The target is microsomal glutathione S-transferase 1 from Bilateria, a membrane enzyme that attaches glutathione to reactive compounds. The site is a mostly helical surface, with a long stretch of aromatic and aliphatic side chains and a cluster of polar and charged ones at one end.

Target sequence: MNVDKELFAAFAFHAGLMVVKTLGMSFLTARQRFAKNNFISREDGKTRPAAKIGTGVDEDVERVRRAHQNDIENIFPFLTLGFLYLFTNPALSTATTVFRLFSGARILHSVVYLWEIPQPSRALAFFAGMGANLYMGYKILSTFMSAM

The starting design is a 72-residue minibinder that meets this site with two helices joined by an acidic loop.

Starting sequence: DELEEDLEFVNELIEFNKALKGAIKVLAKGYNDDDDDDDVDFRADFYQDVFDFLEDQLEKQKEQLEAQLKKQ

All structures and shifts in binding described here come from computation, not experiment. Each variant is made from the current lead, the best design up to that point, and is compared with it.

## F9L

The F9L variant, altered in the binder's first helix, is expected to be a weaker binder than the starting design. The binder's F9 rests against V3, K5 and F8 of the target, whereas leucine reaches only V3. Although the binder's L13 picks up target F87, the smaller side chain probably cannot replace the broad surface of the ring. F9 stays.

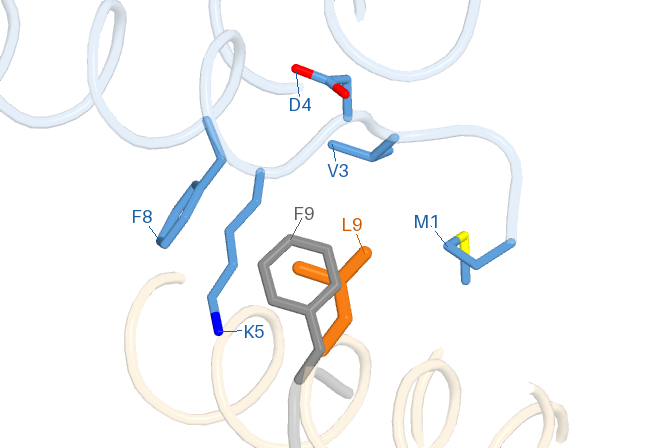
F9L is shown with target M1, V3, D4, K5 and F8; in the close-ups, the old side chain is gray, the new one orange and the target's residues blue. Dashes in these pictures mark polar contacts in a single prediction; the text counts only contacts that most of the models share.

## L13A

One turn further along, L13A is expected to make a far weaker binder. The binder's L13 nestles among target V3, F8 and F83, bridging separate stretches of the target chain. With alanine, the complex cannot be modelled reliably, so its contacts are unknown. A lone methyl group is likely too small to fill this hydrophobic space, and the lead keeps its leucine.

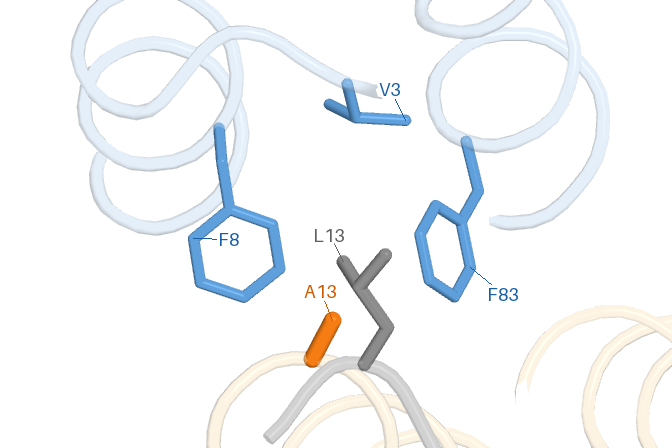
L13A is shown with target V3, F8 and F83.

## G30L

With G30L, late in the first helix, the design is expected to be a stronger binder. The binder's glycine only grazes target S26, while leucine settles against it. Leucine also favors a helix much more than glycine does, so the gain could come from added contact, a steadier helix or both. This variant becomes the current lead.

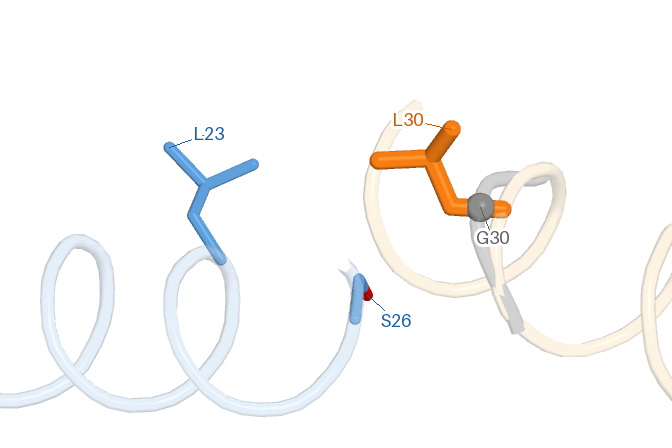
G30L is shown with target L23 and S26.

## Y47W

A far weaker binder is expected from Y47W, in the second helix. The binder's Y47 lies across target F76, P77 and T80, but the tryptophan variant yields no trustworthy arrangement of the complex. Tryptophan is still aromatic, so the likely trouble is that its larger, fused rings do not fit the same space. The substitution is dropped.

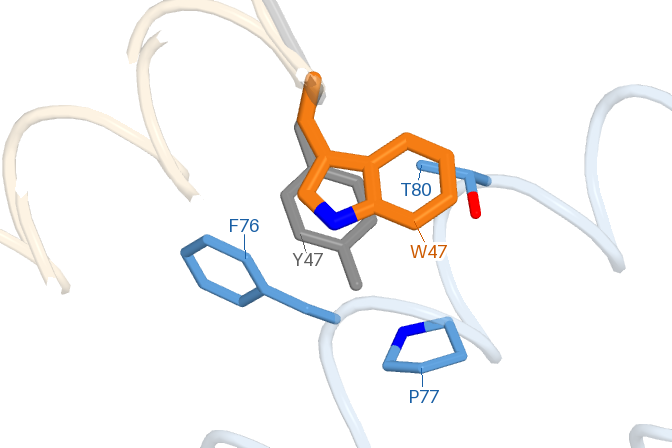
Y47W is shown with target F76, P77 and T80.

## F51H

F51H, a turn further along the second helix, is expected to give a stronger binder. The binder's phenylalanine leans on target T80, and histidine keeps that contact while adding a hydrogen bond to it. Threonine offers both a methyl and a hydroxyl group, which may explain why a polar ring suits it.

Elsewhere, the binder's L13, L20 and L58 gain contact with target M1, L79 and F83, respectively, and these shifts may also contribute. The current lead now carries G30L and F51H.

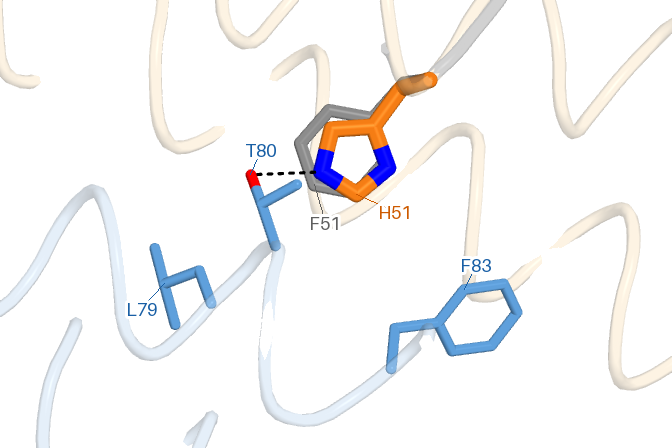
F51H is shown with target L79, T80 and F83.

## L13E

The L13E variant is expected to be a much weaker binder. In the current lead, the binder's L13 touches target M1, F8 and F83; with glutamate, no dependable binding geometry emerges. Burying a carboxylate among nonpolar groups costs it its surrounding water. Together with the alanine result, this suggests that the position needs both bulk and hydrophobic character. L13 remains.

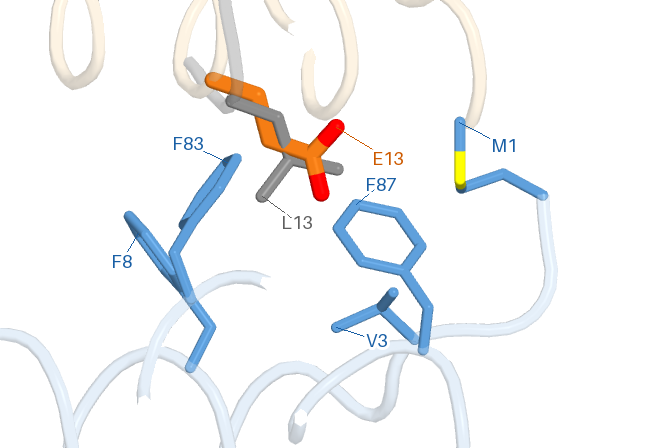
L13E, laid onto the earlier design's pose, is shown with target M1, V3, F8, F83 and F87.

## L27D

Introducing L27D in the first helix is expected to produce a stronger binder. The binder's leucine contacts target V19, T22, L23 and F76. Aspartate gives up V19, keeps the others and forms a hydrogen bond to target H68. Nearby, the binder's Y31 gains contact and a backbone hydrogen bond with target R65, and the binder's D34 forms a salt bridge to that arginine.

Position 27 lies where the hydrophobic surface meets the polar cluster, so a short acid can find a partner, and it may help seat the neighboring residues. L27D joins G30L and F51H in the current lead.

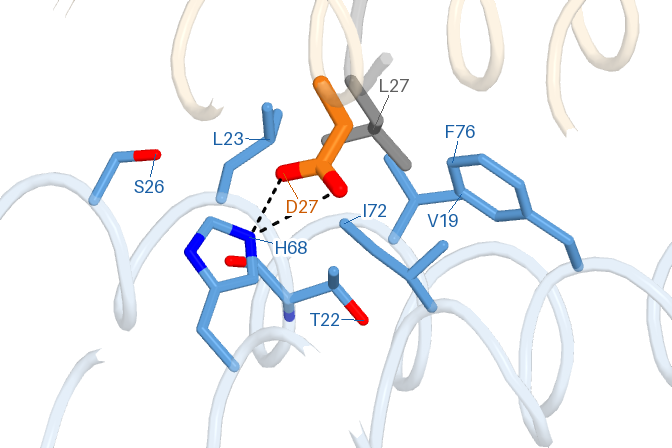
L27D is shown with target V19, T22, L23, S26, H68, I72 and F76.

## Y47F

Y47F is expected to leave binding strength about the same. The binder's phenylalanine covers target F76, P77 and T80 just as tyrosine does. The hydroxyl therefore seems dispensable, and the contrast with tryptophan points to the size and shape of the ring as what matters. With no clear gain, the lead retains Y47.

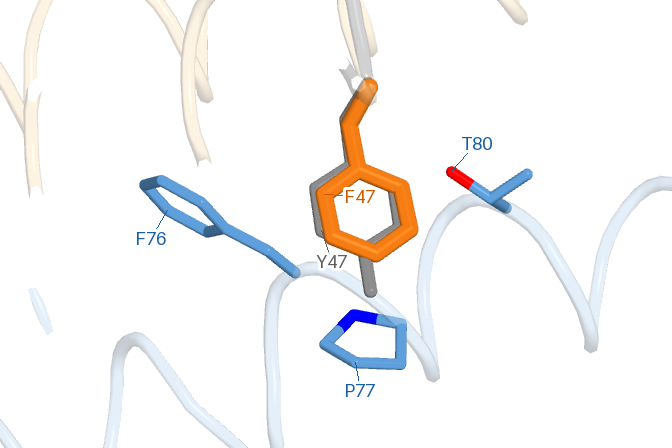
Y47F is shown with target F76, P77 and T80.

## Q61K

Late in the second helix, Q61K is expected to give neither a stronger nor a weaker binder. Glutamine and lysine both rest against target M1, at the edge of the interface, where a charged tip can probably stay in water. The binder's L20 gains contact with target F11 and its D27 a hydrogen bond to target T22, but extra contacts in a model need not improve the outcome. Q61 stays.

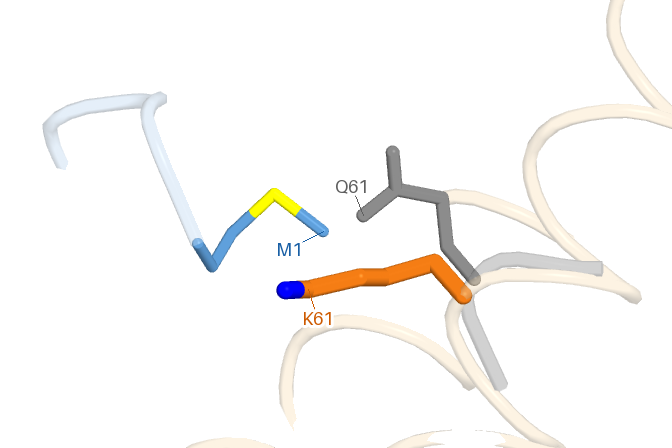
Q61K is shown with target M1.

## V26T

An essentially unchanged binder is expected from V26T, in the first helix. The binder's valine merely brushes target L23, as does the similarly shaped threonine. The binder's D27 gains some contact with target H68, to no evident benefit. Position 26 seems too peripheral for swapping a methyl for a hydroxyl to matter, and the substitution is not kept.

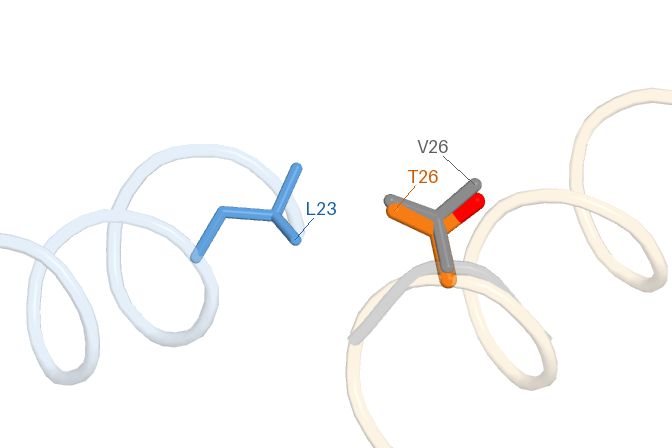
V26T is shown with target L23.

## L58Y

The second-helix substitution L58Y is expected to yield a weaker binder. Tyrosine touches target F83 and F87, as leucine does, but the binder's L13 loses F87 and its L54 loses F83. New contacts from the binder's F16, L20 and D27 to target A15, F11 and T22, respectively, do not make up the difference. The larger ring may disturb how its neighbors fit around the target's phenylalanines. The lead keeps L58.

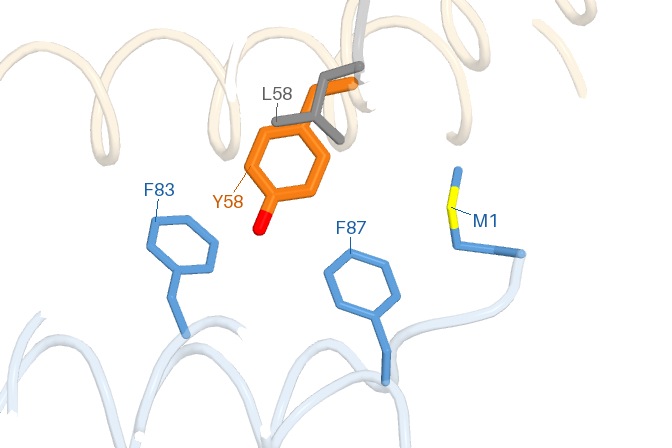
L58Y is shown with target M1, F83 and F87.

## N17W

With N17W, the design is expected to be a far weaker binder. The binder's N17 sits in the first helix against target F83, and the tryptophan variant cannot be placed on the target with confidence. An aromatic partner for F83 might look attractive, but the binder's L13, F16 and L20 already gather around that ring, so there is probably too little room. N17 is retained.

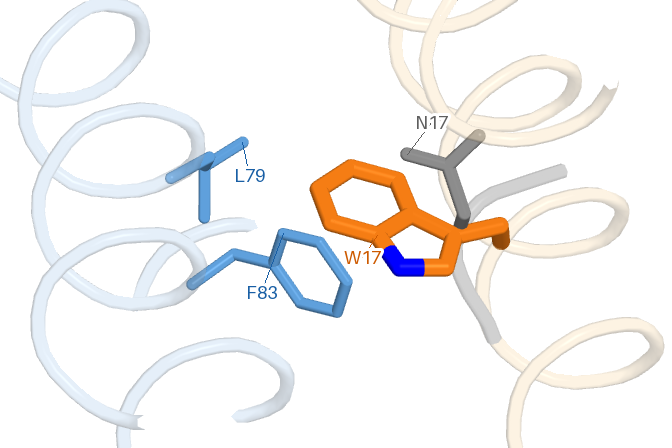
N17W is shown with target L79 and F83.

## F16E

F16E, at the adjacent position, is expected to make a much weaker binder. The binder's F16 fits among target F8, F11, A12 and F83, an entirely nonpolar setting. The glutamate variant has no reliable bound structure. It likely suffers twice, by losing a large hydrophobic surface and by bringing a charge to a patch that offers it no partner. F16 stays.

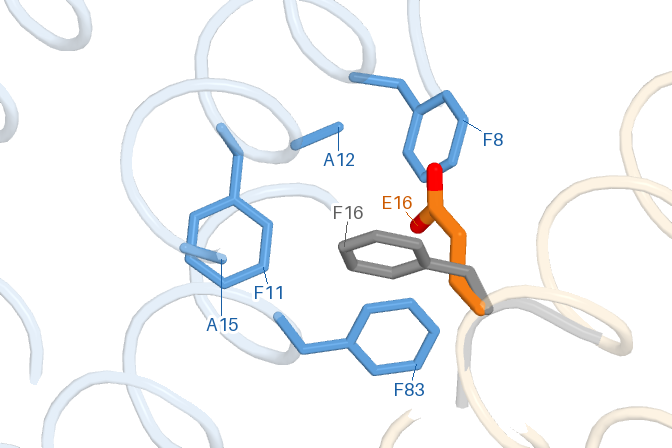
F16E, laid onto the earlier design's pose, is shown with target F8, F11, A12, A15 and F83.

## Y47K

A far weaker binder is expected when Y47K is introduced. The binder's tyrosine spans target F76, P77 and T80, while with lysine the position of the binder is left uncertain. A flexible, charged chain is presumably a poor stand-in for a flat ring. Taken with the tryptophan and phenylalanine variants, this suggests a preference for a single six-membered aromatic ring. Y47 remains in the lead.

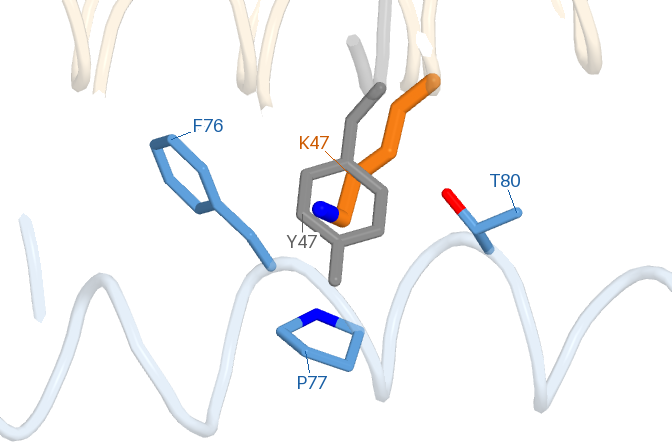
Y47K is shown with target F76, P77 and T80.

## L20Q

The L20Q variant, altered midway along the first helix, is expected to be a far weaker binder. The binder's leucine lies against target L79 and F83. Glutamine keeps L79 and hydrogen-bonds to its backbone, but loses F83, and the binder's L13 loses target F87. In the binder's loop, D35 trades a backbone hydrogen bond to target R65 for side-chain contact and a salt bridge, while D37 loses its hydrogen bond to target Q69.

The new bonds apparently cannot repay the cost of placing an amide in a hydrophobic patch. L20 is kept.

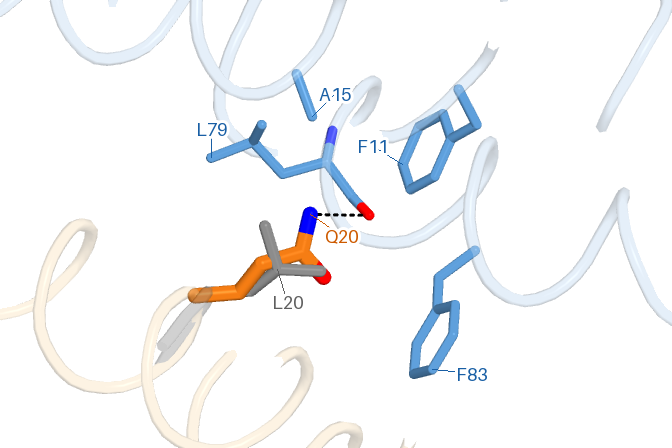
L20Q is shown with target F11, A15, L79 and F83.

## Y31V

Near the end of the first helix, Y31V is expected to give a much weaker binder. The binder's Y31 contacts target R65, H68, Q69 and I72, and hydrogen-bonds to R65, including through the backbone. Valine reaches only H68 and I72. The binder's D34 also loses its salt bridge to R65, and its D35 a backbone hydrogen bond.

The binder's L20 gains target F11, its D27 gains T22 and I72, and its D39 moves away from the like-charged target E73, but these changes do not compensate. Tyrosine probably helps organize the network around R65, and it stays.

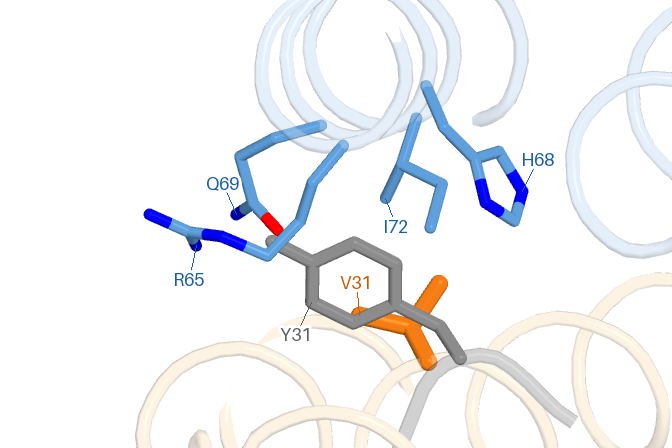
Y31V is shown with target R65, H68, Q69 and I72.

## The final design

The best design overall carries L27D, G30L and F51H. It is expected to be a far stronger binder than the starting design, and its interface is modelled with confidence.

Final sequence: DELEEDLEFVNELIEFNKALKGAIKVDAKLYNDDDDDDDVDFRADFYQDVHDFLEDQLEKQKEQLEAQLKKQ

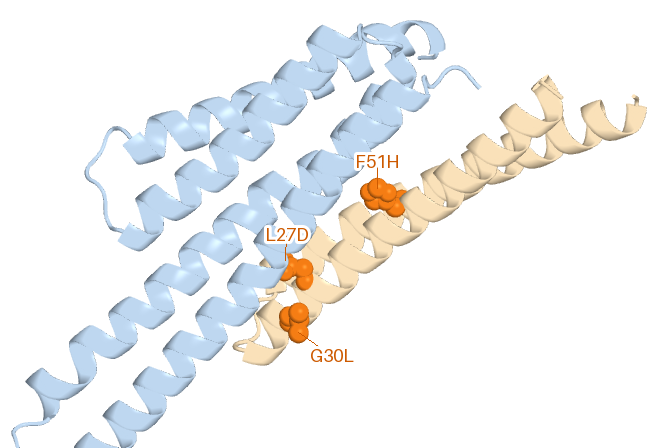
The final complex is shown with the target in pale blue, the binder in pale orange and the side chains that differ from the start as orange spheres.

## What this target wants

Against the hydrophobic surface around target F8, L79, F83 and F87, the predictions favor well-fitted nonpolar side chains: the binder's F9, L13, F16, L20 and L58, with a compact residue such as asparagine at 17. Over target F76, P77 and T80, they favor tyrosine or phenylalanine at binder position 47.

Polar groups are favored where the target offers a suitable partner, with the binder's H51 meeting T80, its D27 meeting H68, and its Y31 and D34 engaging R65. Leucine is preferred to glycine at binder position 30, while positions 26 and 61 tolerate the substitutions tried.

The predictions argue against shrinking the binder's side chains at 9, 13 or 31, adding bulky rings at 17, 47 or 58, and placing charges at 13, 16 or 47 or an amide at 20.